Scientist: The target is a TPR repeat protein (FOG: TPR repeat) from Crocosphaera watsonii, possibly a single domain of it: MGLGLNYHEMQQSSTALEYYQEALPIAQQSGDRRVVGAALNNMGASYQSLGQYQEALTYYERALPITQQVDKPADIAKTLNNIGEINSIIGEQDNALQYYQEALYMAQKVGDPLLEQKILNNIAQIGD

The starting design is a 64-residue minibinder: MSPRFRRPTPGMSEDERIAVAIEYFARMYEYLRRTGSGDGLIDLPALVRVLREELRRRRERRRR

Predicted complex (target, then binder):
């Protein structure tokens, strides 16, 4: 009778959130805004994986201005794409497309073909 | 059986809880890199570096 074994628990999004909650205040105290933006985005991804879409969106939206301020186009593209995915899931297809198009622009600035292809795949699935 | 990954618990000191978080994120990053997983995640190595630096600073302050 298993209660969630160690390795399986490590991979679960609810477990990840426990550790991000320990880490986030430390990231904030460090003054490293890049790391704060990363932690917030990754918490959003954990909530998304749990199907908690409103919480996911809240954390992604907190992350986005920080990643824009740090001006890392790859990170901006990933956060924008994540927001697009939530909007697609909740039925806001026009919003999803708008976020994806911004993400695609940023991915093209980086010249990252794998990220670009992921975003294009998301655009192709709008309406599914 | 002992867990593979320690969880932060109320009985742990703050430094131990930071150390546990470092262990978790470092191993999670290794797993995601090895498996190609982790779509949409950003910059786990930078998070690990910040946590390690904070733990180092805390331990330095307590040294006698």
């Amino acid at each position: 009778m298993g209660l969630g074994l160690n390795y399986h628990e490590m991979q679960q999004s609810s477990t990840a959130l426990e550790y991000y909650q320990e880490a986030l205040p430390i990231a904030q105290q460090s003054g490293d805004r890049r790391v704060v933006g990363a932690a917030l985005n990754n918490m959003g991804a954990s909530y998304q994986s749990l199907g908690q879409y409103q919480e996911a969106l809240t954390y992604y939206e907190r992350a986005l201005p920080i990643t824009q301020q740090v001006d890392k186009p790859a990170d901006i593209a990933k956060t924008l794409n994540n927001i697009g995915e939530i909007n697609s899931i909740i039925g806001e297809q026009d919003n999803a497309l708008q976020y994806y198009q911004e993400a695609l622009y940023m991915a093209q600035k980086v010249g990252d073909p794998l990220l670009e292809q992921k975003i294009l795949n998301n655009i192709a699935q709008i309406g599914d | 059986m002992s867990p593979r990954f320690r969880r932060p618990t109320p009985g742990m000191s703050e430094d131990e809880r930071i150390a546990v978080a470092i262990e978790y994120f470092a191993r999670m990053y290794e797993y995601l890199r090895r498996t190609g997983s982790g779509d949409g995640l950003i910059d786990l190595p930078a998070l690990v570096r910040v946590l390690r630096e904070e733990l180092r600073r805390r331990r330095e302050r307590r040294r006698r």

Where do they meet?

Colleague: The binder's first helix and the loop before it lie against a target helix bearing Y19, Y20, E22, A23 and I26. The binder's middle loop reaches target N41, N42 and N82, and its second helix runs past target I26, D32, R34 and V35. These structures and all the binding changes are computed by a model that assesses predicted interfaces, not measured.

Scientist: What does L41A do in the binder's middle loop?

Colleague: Predicted affinity is essentially unchanged. Leucine rests against target N42, which alanine hardly reaches, and binder G40 loses its backbone hydrogen bond to target N82. Both contacts appear dispensable here. The starting design remains the current lead.

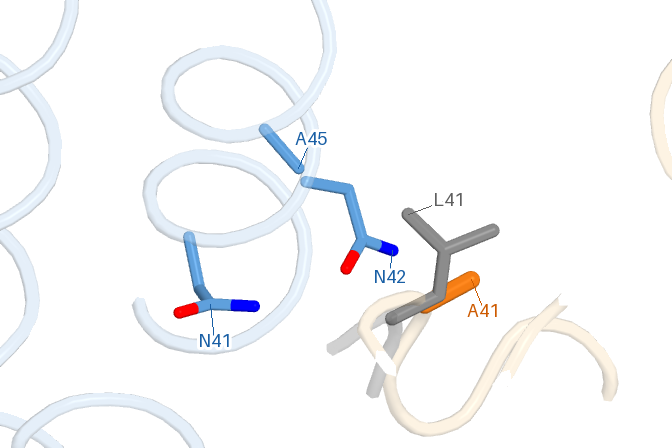
Binder L41A beside target N41, N42 and A45, with the old side chain gray, the new one orange and target residues blue. In every panel, a dashed line is a polar contact in that particular model; a bond that most other predictions lack is treated as absent in the text.

Scientist: And A21L, in the first helix?

Colleague: That substitution is predicted to boost binding. Alanine only grazes target Y19, whereas leucine nestles against Y19, E22 and A23. The larger hydrophobic side chain probably fills space between the helices, outweighing the contacts that binder L47 and L51 lose with target A23. This mutant becomes the current lead.

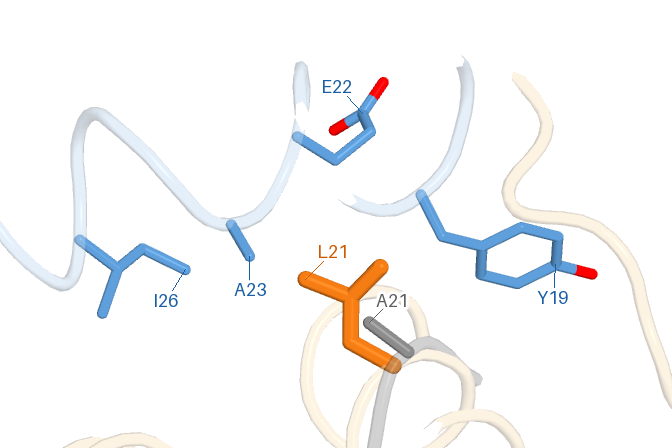
Binder A21L with target Y19, E22, A23 and I26.

Scientist: How does I42T fare in the middle loop?

Colleague: It comes out level in silico. Isoleucine touches target A38, N41, D75 and K78, and its backbone hydrogen-bonds to N42. The smaller, more polar threonine holds no consistent contact. The contacts don't explain why that costs so little. I42 stays.

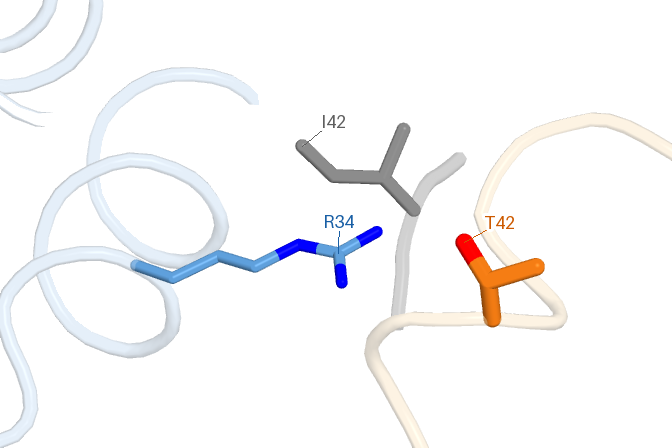
Binder I42T with target R34, the old binder superimposed on the new pose.

Scientist: What about V50F, in the second helix?

Colleague: Predicted affinity increases. In the current lead, valine contacts only target V35, while phenylalanine spans I26, A27, S30, D32 and V35. Its broad ring likely covers nonpolar surface beyond valine's reach, where a target helix gives way to a loop. Other contacts shift too: binder Y24 gains target T15 and binder A46 gains target R34, while contacts with target G4, M10 and A23 drop away. The current lead is now A21L+V50F.

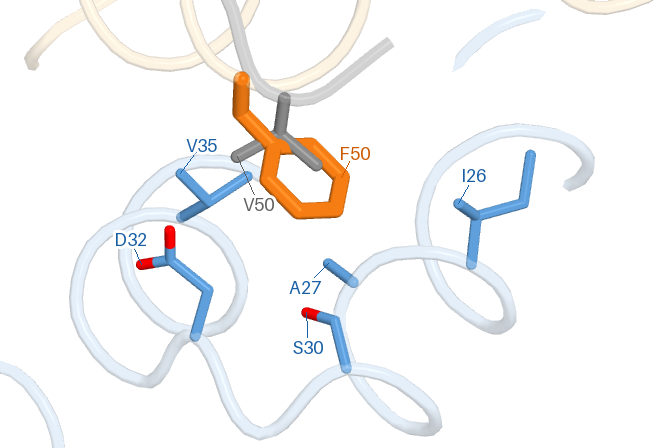
Binder V50F with target I26, A27, S30, D32 and V35.

Scientist: Back in the first helix, what happens with L21F?

Colleague: The mutant underperforms in silico. Phenylalanine keeps target Y19 and E22 but trades A23 for I26, and binder P8 loses touch with target E22. With leucine ahead of both alanine and phenylalanine, this space seems to suit a medium-sized side chain better than a rigid ring. L21 is kept.

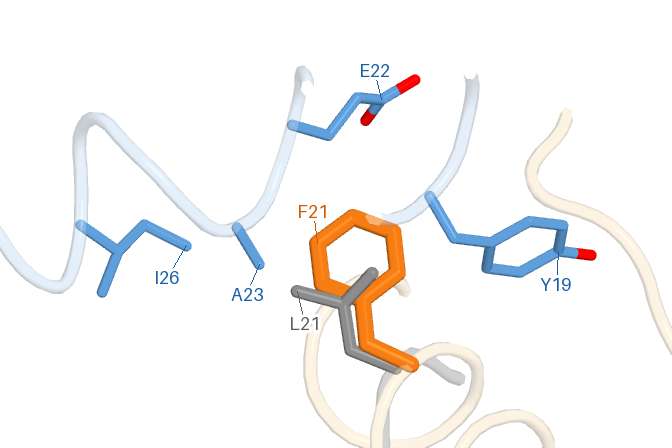
Binder L21F with target Y19, E22, A23 and I26.

Scientist: What is the effect of D39Y in the middle loop?

Colleague: The predicted effect is neutral. Both side chains lie against target K118. Aspartate forms a salt bridge with that lysine in the starting design but not in the current lead, which may be why its charge is expendable. D39 remains.

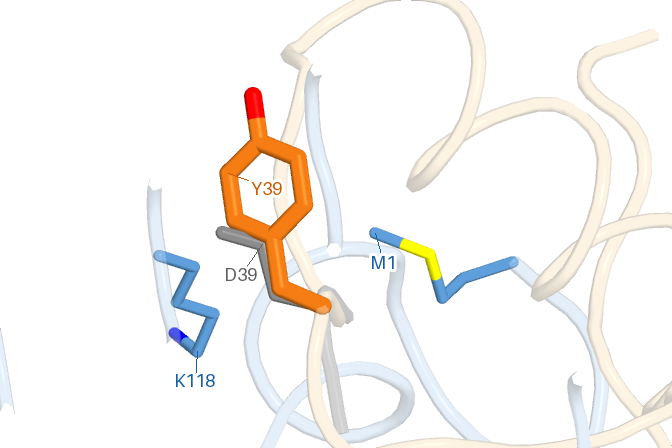
Binder D39Y with target M1 and K118.

Scientist: And I42L, in the same loop?

Colleague: Predicted binding holds steady. Leucine, an isomer of isoleucine, meets the same target residues, A38, N41, D75 and K78, and preserves the backbone hydrogen bond to N42. Binder D43 is no longer near the like charge of target D75, and binder A46 loses target R34. The branch point seems unimportant, and the substitution is not kept.

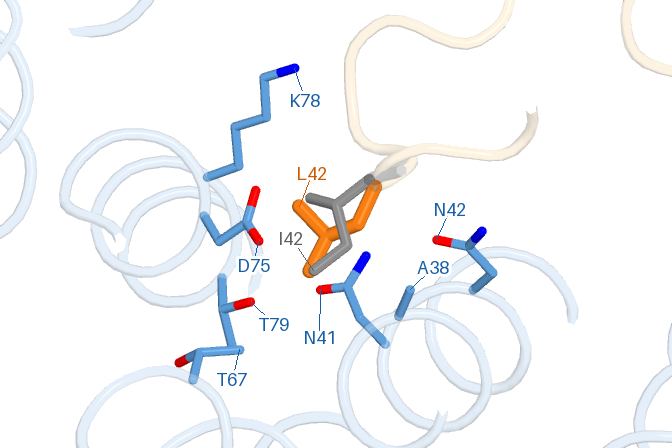
Binder I42L with target A38, N41, N42, D75 and K78.

Scientist: How about I42V?

Colleague: It ties with the current lead in silico. Valine is one carbon shorter yet retains the same contacts, including the hydrogen bond to target N42, which needs only the binder's backbone. Together with threonine and leucine, this suggests a tolerant position. Isoleucine stays.

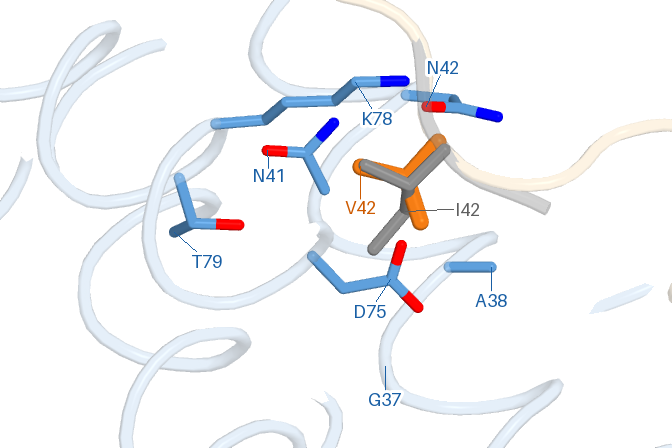
Binder I42V with target A38, N41, N42, D75 and K78.

Scientist: What does A46W do in the second helix?

Colleague: There is no clear predicted gain or loss. Tryptophan leans on target R34, as alanine does. Binder D43 also settles against that arginine, binder R49 is no longer close to it, and binder F5 picks up target Y7. The large ring finds no new partner, perhaps explaining why it adds nothing. A46 is retained.

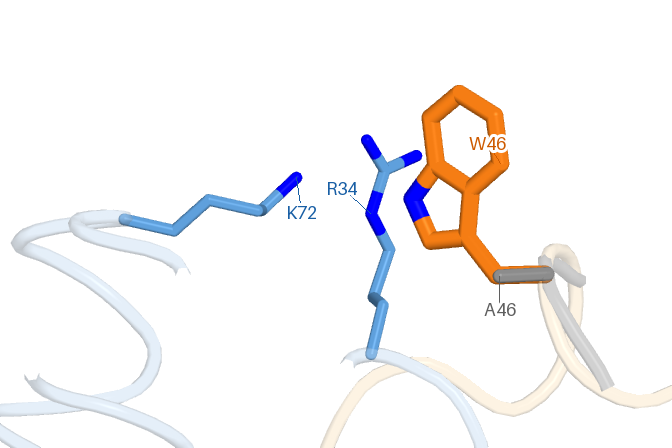
Binder A46W with target R34 and K72.

Scientist: And R49Q, a turn further along?

Colleague: Computed affinity stays about the same. Glutamine removes a positive charge near target R34 but makes no lasting contact itself, while binder F5 and R27 gain target Y7 and M10, respectively. Repulsion between the flexible arginines may be weak to begin with, so the current lead stands.

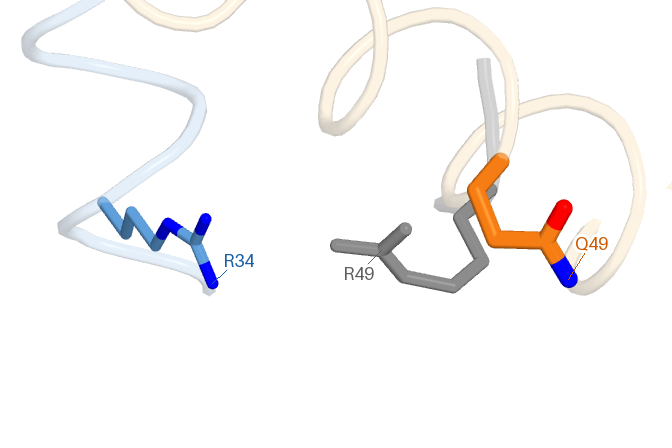
Binder R49Q with target R34.

Scientist: What comes of P8I, in the loop before the first helix?

Colleague: The mutant matches the current lead in silico. Isoleucine sits against target Y19 and E22 just as proline does. Binder F5 gains target T15 and Y19, and binder V20 also reaches that tyrosine, without evident benefit. Proline's backbone constraint seems unnecessary, but P8 stays.

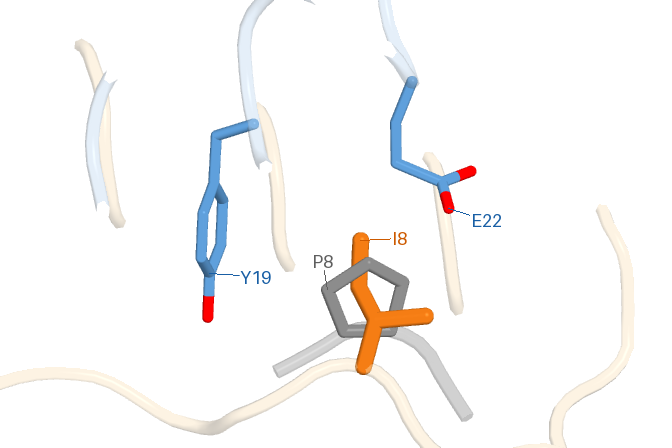
Binder P8I with target Y19 and E22.

Scientist: How does G40Q fare in the middle loop?

Colleague: Predicted binding hardly moves. The backbone hydrogen bonds to target N41 and N82 persist, and the new side chain touches N82 and hydrogen-bonds to target Q48 and E85. Polar groups must give up water to pair, and glutamine must give up mobility, which may cancel the benefit. G40 remains.

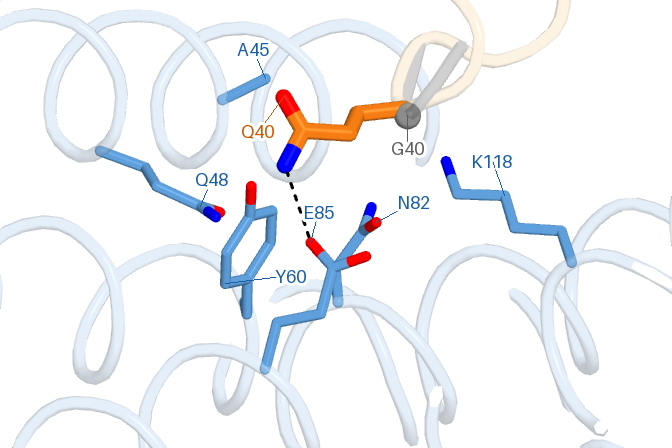
Binder G40Q with target Q48, N82 and E85.

Scientist: What about A46Y in the second helix?

Colleague: Its predicted effect is negligible. Where alanine meets only target R34, tyrosine contacts D32, R34 and V35 and hydrogen-bonds to D32. Binder D43 also comes to rest on target R34. As with tryptophan, a ring beside these charged residues seems to offer little, and alanine is kept.

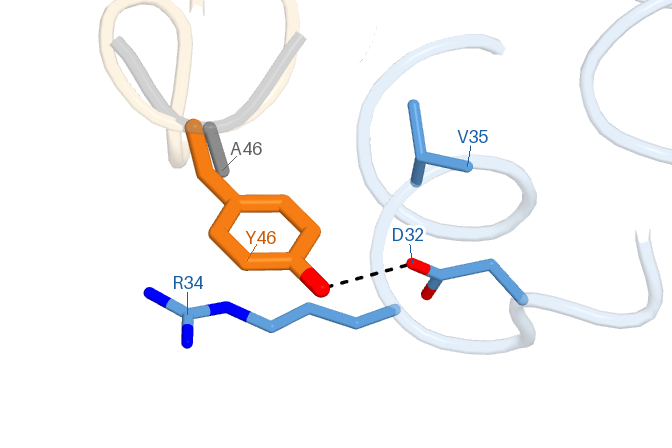
Binder A46Y with target D32, R34 and V35.

Scientist: What happens with F25W in the first helix?

Colleague: Predicted affinity decreases sharply. Tryptophan keeps phenylalanine's contacts with target Y19 and Y20 and adds A16, but binder L47 loses target V35. The bulkier double ring may fit poorly against the tyrosines and disturb how the second helix sits. F25 stays.

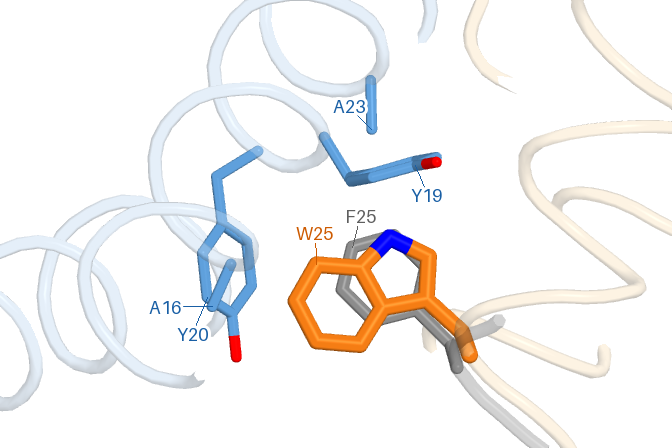
Binder F25W with target A16, Y19, Y20 and A23.

Scientist: And D43I in the middle loop?

Colleague: It is predicted to diminish binding. Aspartate forms a salt bridge with target R34, despite lying near the negative D75, whereas isoleucine finds no stable partner. Binder A46 and L47 also lose target R34 and Y20, respectively. New contacts elsewhere, with target A23, A38 and K78, apparently fail to compensate. The salt bridge probably helps position this loop, and D43 is retained.

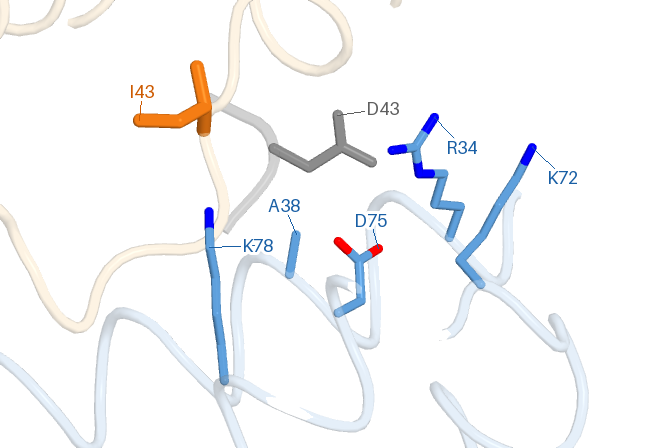
Binder D43I with target R34, A38, K72, D75 and K78.

Scientist: What does F25V do in the first helix?

Colleague: It brings a large predicted loss. Valine no longer holds target Y19 or Y20, and binder P8, A46 and L47 lose target E22, R34 and V35, respectively, although binder R7 gains a hydrogen bond to target T15. Since both a smaller and a larger side chain fare badly, phenylalanine's size and shape probably matter. The current lead is unchanged.

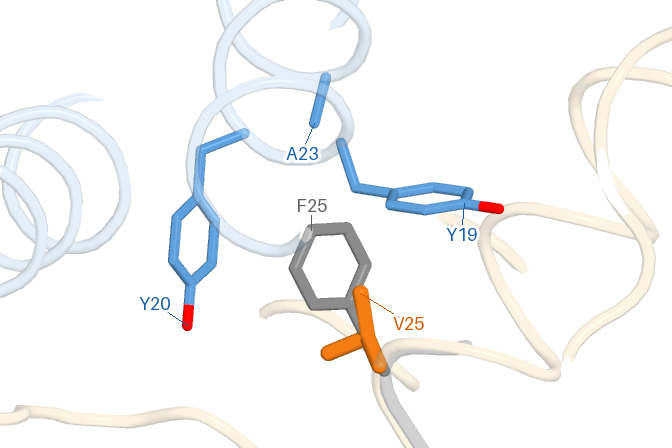
Binder F25V with target Y19, Y20 and A23.

Scientist: Which design is best overall?

Colleague: A21L+V50F, which outperforms the starting design in silico and has a confidently predicted interface: MSPRFRRPTPGMSEDERIAVLIEYFARMYEYLRRTGSGDGLIDLPALVRFLREELRRRRERRRR

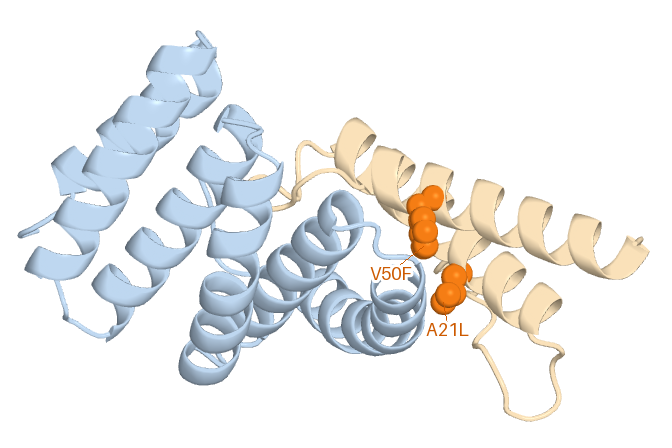
The whole final complex, with the target pale blue, the binder pale orange and the A21L+V50F side chains as orange spheres.

Scientist: So what does this target want from a binder?

Colleague: The predictions favor well-fitted hydrophobic side chains along the target surface from Y19 to V35. That means leucine at binder position 21 against target Y19, E22 and A23, phenylalanine at 25 against target Y19 and Y20, and phenylalanine at 50 across target I26, A27, S30, D32 and V35. They also favor aspartate at binder position 43, paired with target R34.

They disfavor phenylalanine at binder position 21, tryptophan or valine at 25, and trading the charge at 43 for isoleucine. Binder positions 8, 39, 40, 41, 42, 46 and 49 tolerate the substitutions tried, but extra contacts or hydrogen bonds there bring no predicted gain.